# Minibinder design against Bacillaceae pilus assembly protein PilZ

Target sequence: MKIGTILTLEVRQLGNNIQKYRCKVIEKNENYLFIDYPVNEQTKKSAILPKETYFLATYIGNDQSVYSFRSHIVTKINLNIPALAISLPEKNKITRIQRRQFVRVDTAVDVSIHSTEKLFTPFATVTADISGGGLSVILPNTAKLSVGSILDLWLVLPMQLKDYQYVFAQTEIIRINVSETSVSTASLKFVSITRQARQHIIQYCFEKQREARKKEMS

Starting binder: MSEERRRRKRRNLRRLKRIMRKIHRYTKNKYVIRVLRLELPLVIFREDITDEQIEKVEKAVIEFVEEGKSSPEELEEIKEELEKIAE

In silico complex, binder last:
């Protein structure tokens, strides 16, 4: 875990309600991580979590795996900006909860597809599946598409509370599956995507996988 | 991608978000909202779109929701209008 890592903090409230916050690691030492003030993902407001607030933190590692650890608020501190100190977990207490292989989920995410060379009018479609490494899309027309083409994509990525986020990526077509009897699809790999955009997608896929496992166990 | 393209995408993303906030003020119809939030990227992120065209897109969409339009026929009409503006 390095400076600039985004953490999602899950704070358990009364009645099994979990509040989620987003923050960034701004500094660390041998005993502490220092984070900026967490933003509540539901209210979008900054929060100062009280001393001794315990939480589960998750983050995306350099290997693109999802990691988790438990920690708590130690103190408020000023590091040229307002910050909170949280306890640094021992290495053996950091759990990899998703392997470095990107989880792929079968889900329909709205996406607009643009030609970088004006070869076609931009069009809307949905994903057949998505992962941190790429996605498959349903194609209404394959006539102007070929393997190796670079496409600009704008994903409408679902967020909590019926909210959404526009996520940009450039992709390369790696396979086109043309079907005369069912839908045609294209498999796309990300060739340019910001670290933050990829992290949003990975988190979305992880949460979708968790939701699917809960339903199967019910 | 060039720095100028990157700056234009960020600027136009901010404009798109502003337009969507206005749409949410005028309608709670989830179907209308979903259609518009997918249609706007199709026009606003065109490589050659001008600021004047974006302003016309905003005006057209805000008038659409302000008038309470929501039928499938009305939605097809606004899609066609947006495409004409962005030509």
């Amino acid at each position: 875990m390095k400076i600039g890592t985004i953490l999602t903090l899950e704070v358990r409230q009364l009645g099994n309600n979990i509040q989620k916050y987003r923050c960034k690691v701004i500094e660390k030492n041998e005993n502490y991580l220092f984070i900026d003030y967490p933003v509540n993902e539901q209210t979008k407001k900054s929060a100062i979590l009280p001393k001794e607030t315990y939480f589960l933190a998750t983050y995306i590692g350099n290997d693109q795996s999802v990691y988790s650890f438990r920690s708590h608020i130690v103190t408020k501190i000023n590091l040229n900006i307002p910050a909170l100190a949280i306890s640094l977990p021992e290495k053996n207490k950091i759990t990899r909860i998703q392997r470095r292989q990107f989880v792929r989920v079968d889900t329909a995410v709205d996406v607009s597809i643009h030609s970088t060379e004006k070869l076609f009018t931009p069009f809307a479609t949905v994903t057949a599946d998505i992962s941190g490494g790429g996605l498959s899309v349903i194609l209404p027309n394959t006539a102007k598409l070929s393997v190796g083409s670079i496409l600009d994509l704008w994903l409408v990525l679902p967020m909590q509370l019926k909210d959404y986020q526009y996520v940009f990526a450039q992709t390369e077509i790696i396979r086109i599956n043309v079907s005369e009897t069912s839908v045609s699809t294209a498999s796309l790999k990300f060739v340019s995507i910001t670290r933050q955009a990829r992290q949003h997608i990975i988190q979305y896929c992880f949460e979708k996988q968790r939701e699917a496992r809960k339903k199967e166990m019910s | 991608m060039s720095e100028e393209r990157r700056r234009r995408k960020r600027r136009n993303l901010r404009r798109l978000k502003r337009i969507m906030r206005k749409i949410h003020r005028y309608t709670k119809n989830k179907y209308v909202i979903r259609v518009l939030r997918l249609e706007l990227p199709l026009v606003i992120f065109r490589e050659d779109i001008t600021d004047e065209q974006i302003e016309k897109v905003e005006k057209a969409v805000i008038e659409f929701v302000e008038e309470g339009k929501s039928s499938p026929e009305e939605l097809e009409e606004i899609k066609e209008e947006l495409e004409k503006i962005a030509e």

All structures and binding outcomes here were computed from models of the complex, not measured.

## R34F and L38V

My read on the predictions for binder edits R34F and L38V was probably no real difference from the starting design, which remained the reference. F34 replaced a salt bridge to target D110 with simple packing. The shorter V38 still reached D110 but lost target V111 and A124, suggesting that this patch tolerated some trimming.

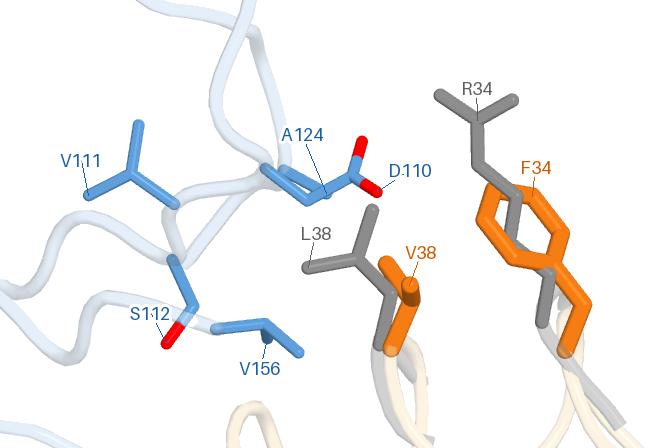
R34F and L38V near target D110, V111 and A124, with old side chains gray, new ones orange and target residues blue. Here and below, any dashes link polar atoms that lie close in one sampled model; the discussion ignores those that don't recur across predictions.

## R37L and L42F

With R37L and L42F installed, the binder was predicted to be far inferior. R37 had lain against target V156 and Y164 and hydrogen-bonded to Y166 through the backbone, while L42 had covered target S112, P122, F123 and A124. The variant had no reliable pose, so its contacts could not explain the loss.

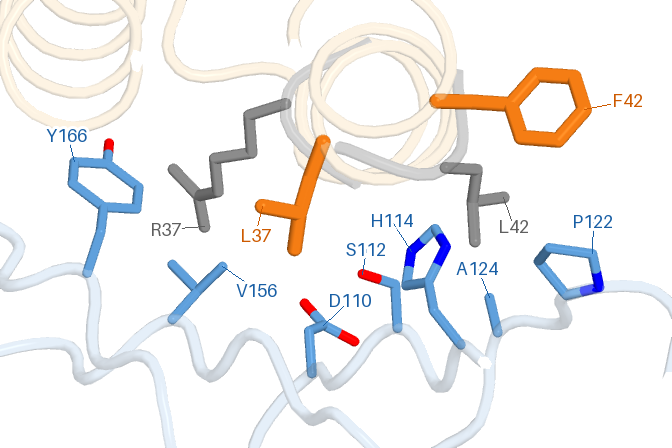
R37L and L42F with target S112, P122, V156 and Y166.

## L16I and L42S

Given L16I and L42S, the variant was expected to roughly equal the reference in binding. I16 kept the contact with target Y166. S42 gave up leucine's packing but hydrogen-bonded to target S112, a possible compensation. Binder K9 also lost its salt bridge to target D152. Neither edit was kept.

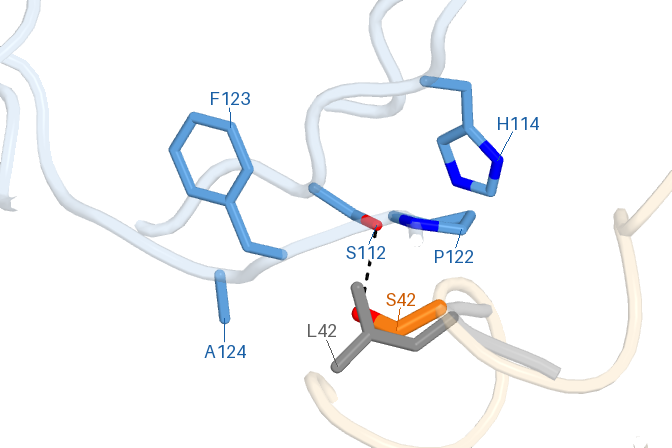
L42S with target S112, P122, F123 and A124.

## L16I and P72E

In comparison to the reference, the binder carrying L16I and P72E showed a gain in predicted affinity and became the new reference. I16 rested on target Y166 as leucine had, and position 72, in helix 4, made no lasting target contact before or after. Binder L38 picked up target S112 and binder P41 reached W154, but both shifts had also appeared in the previous variant, so the contacts left the gain unexplained.

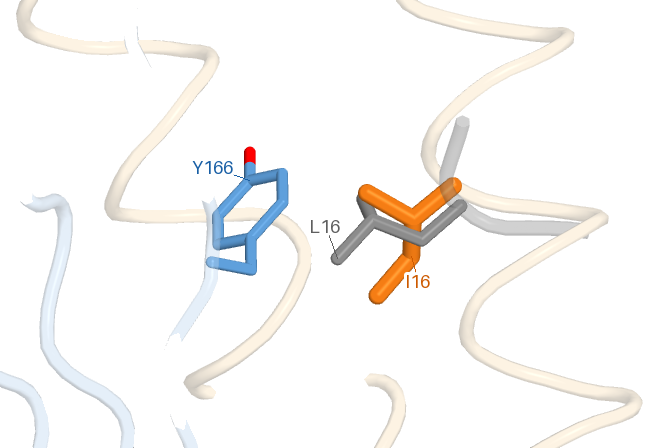
L16I beside target Y166.

## I16L and R37Y

I read I16L with R37Y as a probable loss in predicted affinity. The restored L16 still met target Y166. Y37 retained arginine's contacts, added packing on Y166 and hydrogen-bonded to target D163, while binder L38 lost target S112. The richer contacts at 37 did not translate into a gain, though the reversal at 16 may have contributed.

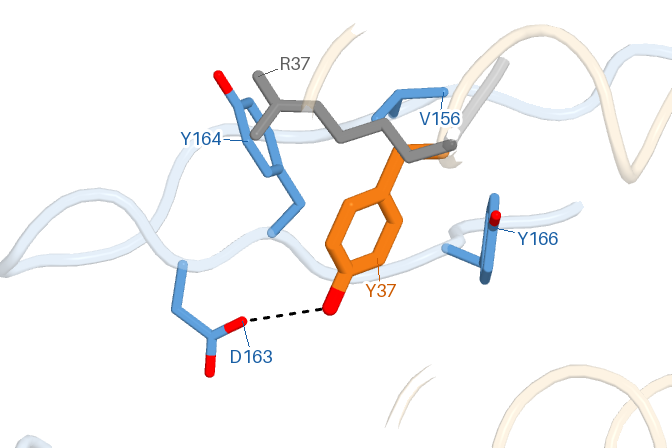
R37Y among target V156, D163, Y164 and Y166.

## L38N and F45E

Once L38N and F45E were in place, the model indicated a much poorer binder. N38 hydrogen-bonded to target D110 and, through the backbone, to S112, but let go of V111 and A124. E45 still lay against target W154, putting a carboxylate where an aromatic ring had been. Both edits plausibly sacrificed useful nonpolar surface.

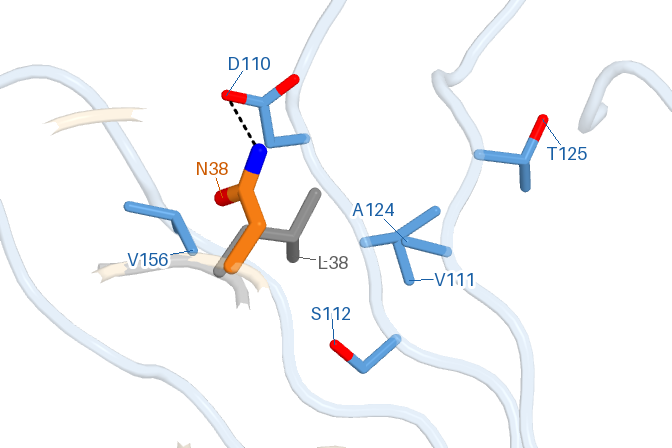
L38N with target D110, V111, S112 and A124.

## P41Q and L42Y

The variant with P41Q and L42Y was expected to fall far short of the reference. P41 had sat against target W154 and Y166, and L42 against S112, P122 and F123. No dependable pose emerged. As with L42F, a large ring at 42 may have crowded the site, but neither ring was tested alone.

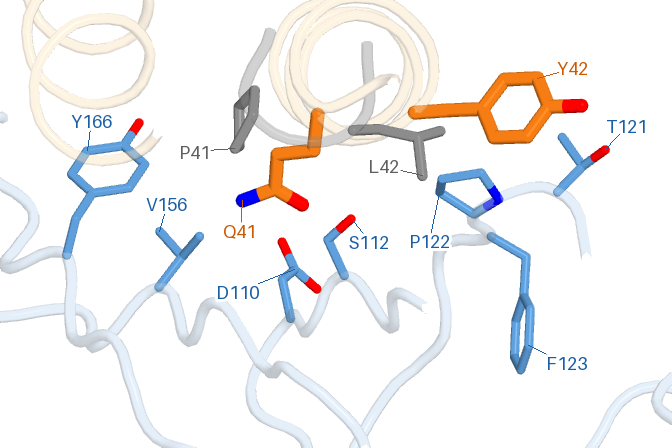
P41Q and L42Y with target S112, P122, F123 and Y166.

## L42N and D48T

Relative to the reference, L42N with D48T showed essentially no change in predicted affinity, and neither was retained. N42 hydrogen-bonded to target S112 while staying against P122 and F123. T48 only grazed target K118, with which aspartate had formed a salt bridge. Either both edits were tolerated or their effects offset each other.

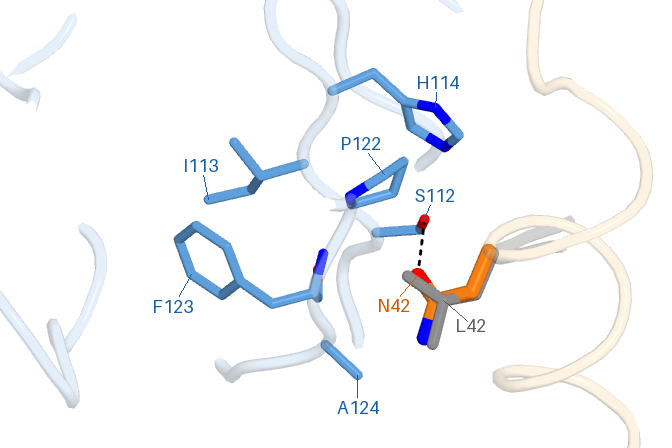
L42N with target S112, P122 and F123.

## L38M and R46F

My reading of the model for L38M and R46F was a large probable loss in affinity. M38 kept all of leucine's partners and extended to target V156, while F46 leaned on target P122 as arginine had. The contacts offered no clear cause, although replacing a charged loop residue with a hydrophobic ring may have been costly.

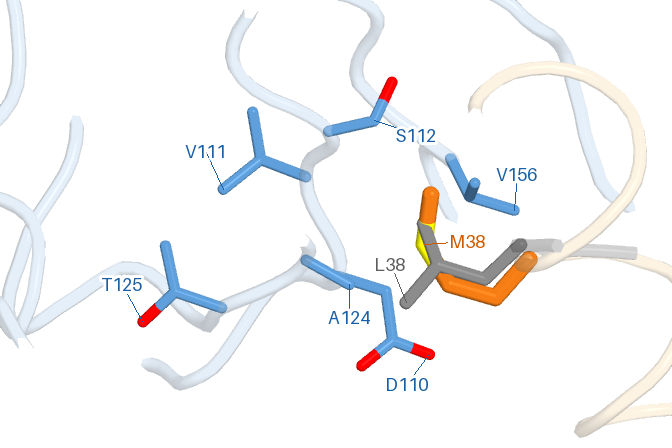
L38M with target D110, S112, A124 and V156.

## I16M and L42K

With I16M and L42K, the binder came out far weaker in the prediction. M16 stayed on target Y166. K42 kept target P122 and F123 but lost S112, and binder L38 came away from V111 and S112. Holding a charged amine against this largely nonpolar patch was a plausible penalty.

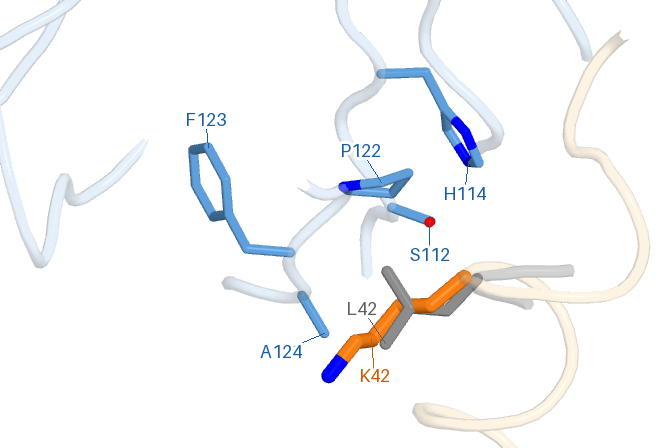
L42K with target S112, P122 and F123.

## L42K and E83F

Given L42K and E83F, binding was expected to fall well below that of the reference. F83 settled on target T121, which glutamate had only brushed. K42 and binder L38 again lost target S112, and binder L13 lost W154. A large loss with a different partner edit strengthened the suspicion against lysine at 42.

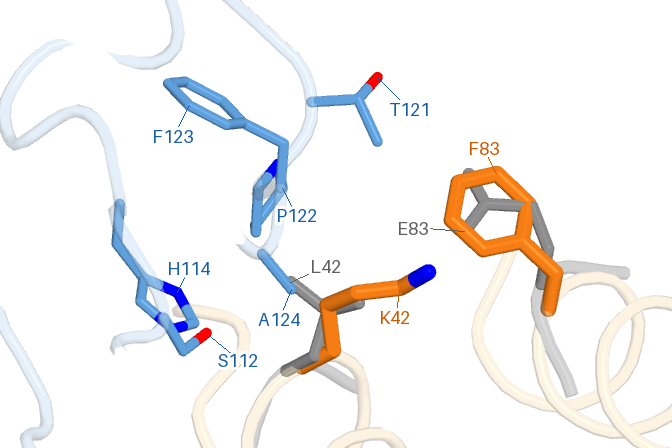
L42K and E83F with target S112, T121, P122 and F123.

## L42I and F45I

Against the reference, the binder carrying L42I and F45I showed a steep drop in predicted affinity. Its pose was too uncertain to yield contacts. Isoleucine at 45 may have covered target W154 less well than phenylalanine, and beta branching at both positions may have suited helix 2 poorly.

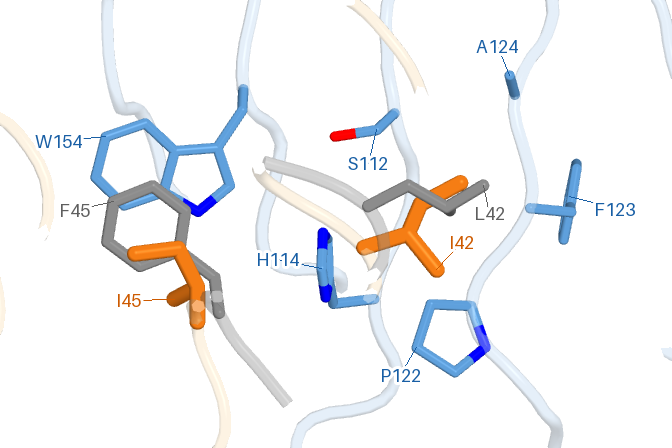
L42I and F45I with target S112, P122, F123 and W154.

## F45T and E47Y

For F45T with E47Y, I took the prediction to mean a large loss in affinity. T45 still touched target W154 and added a hydrogen bond to it. Y47 only skimmed target T116 and K118, whereas glutamate had packed against K118. The new bond apparently could not make up for the lost ring, the lost glutamate or both.

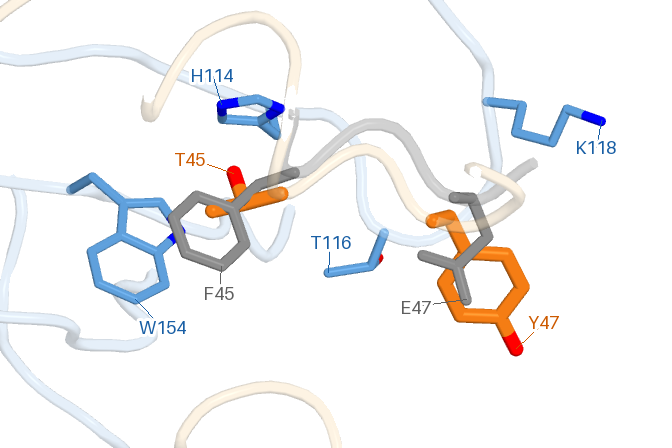
F45T and E47Y with target T116, K118 and W154.

## K30D and P41M

With K30D and P41M installed, the binder was predicted to be superior and became the reference. K30 had made no stable target contact, whereas D30 formed a salt bridge with target K162. M41 kept proline's partners, target W154 and Y166, and also reached S112 and V156. Binder K17 and R37 now packed on Y166 as I16 drew away. Charge pairing, fuller packing and removal of a proline from helix 2 could each have helped.

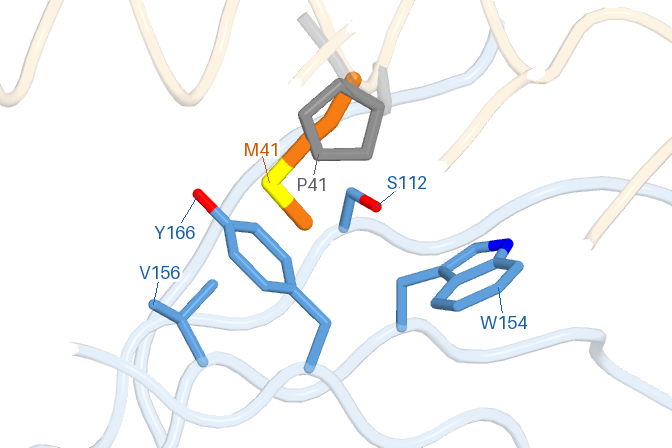
P41M among target S112, W154, V156 and Y166.

## R37W and F45L

Carrying R37W and F45L, the variant was expected to trail the reference by a wide margin. R37 had spanned target V156, Y164 and Y166 and hydrogen-bonded to Y166, while F45 had covered target W154. The model could not place the variant with confidence, leaving the cause open between the bulkier 37 and the smaller 45.

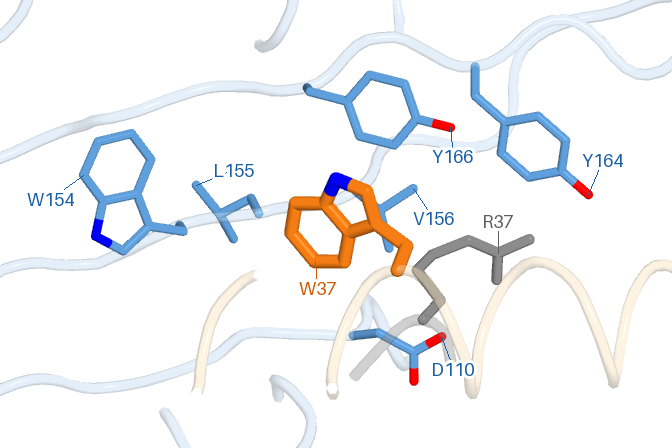
R37W with target W154, V156, Y164 and Y166.

## R37N and M41D

Compared with the reference, R37N with M41D showed a large loss of predicted affinity. N37 kept the hydrogen bond to target Y166 but no longer reached V156. D41 hydrogen-bonded to target S112 and touched V156, but lost W154 and Y166. A short, charged side chain probably made a poor replacement for methionine on this aromatic surface.

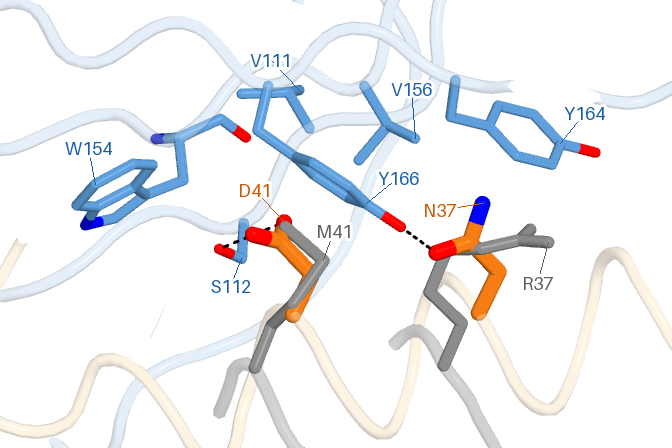
R37N and M41D with target S112, W154, V156 and Y166.

## K9R and L42M

My read on K9R and L42M was probably no real change in predicted affinity, so the reference stood. R9 lay across target W154 and F168 just as lysine had. M42 lost target S112 but retained P122, F123 and A124. Since uncharged methionine was tolerated without S112, lysine's charge seemed a likelier problem in the L42K variants than the loss of that contact.

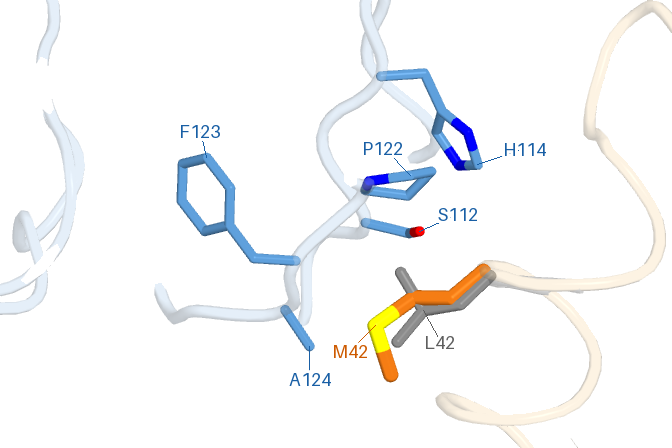
L42M with target S112, P122, F123 and A124.

## I16F and L42N

With I16F and L42N in place, the binder was predicted to be stronger, and both edits were kept. F16 packed against target Y166, which I16 by then hardly reached. N42 gave up target A124, kept P122 and F123, and hydrogen-bonded to S112. Binder M41 gained a backbone hydrogen bond with target H114, and binder R46 met P122. L42N had made no clear difference alongside D48T, which hinted at a role for F16 without isolating it.

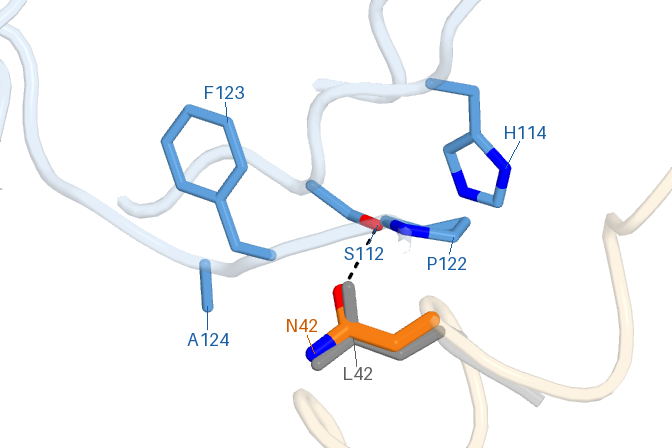
L42N with target S112, H114, P122 and F123.

## The final design

The last variant was the best overall, with a confidently modelled interface and far better predicted binding than the start. Its net edits were L16F, K30D, P41M, L42N and P72E.

Final binder: MSEERRRRKRRNLRRFKRIMRKIHRYTKNDYVIRVLRLELMNVIFREDITDEQIEKVEKAVIEFVEEGKSSEEELEEIKEELEKIAE

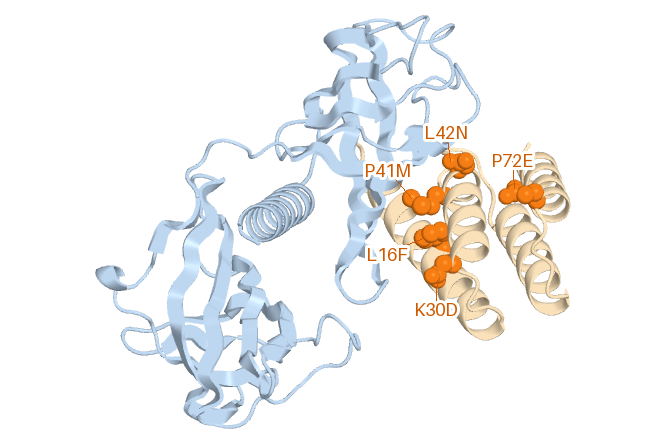
The final complex, with the target pale blue, the binder pale orange and side chains that differ from the start as orange spheres.

## What the predictions favored

The predictions favored broad packing over the target's strand surface around W154, V156 and Y166. Binder M41 spanned these residues, F45 covered W154, and K9, L13, F16 and K17 lined the aromatic patch from helix 1. Long, partly or wholly nonpolar side chains suited this surface. Every variant that replaced F45 or R37 fared worse, so phenylalanine and arginine were the safest choices there, although edits always came in pairs.

Beside target S112, P122 and F123, binder position 42 accepted uncharged side chains of modest bulk: leucine, methionine, serine or asparagine, the last two hydrogen-bonding to S112. Variants with lysine, isoleucine or an aromatic ring there all fared badly. Position 38 was best left as leucine, with valine tolerated.

Around the edge, binder R5, D30, R34 and D48 paired with target D152, K162, D110 and K118, respectively, though the R34 and D48 bridges appeared dispensable. The models argued against acidic or small polar residues at 41 and 45, and against trading their packing for an extra hydrogen bond.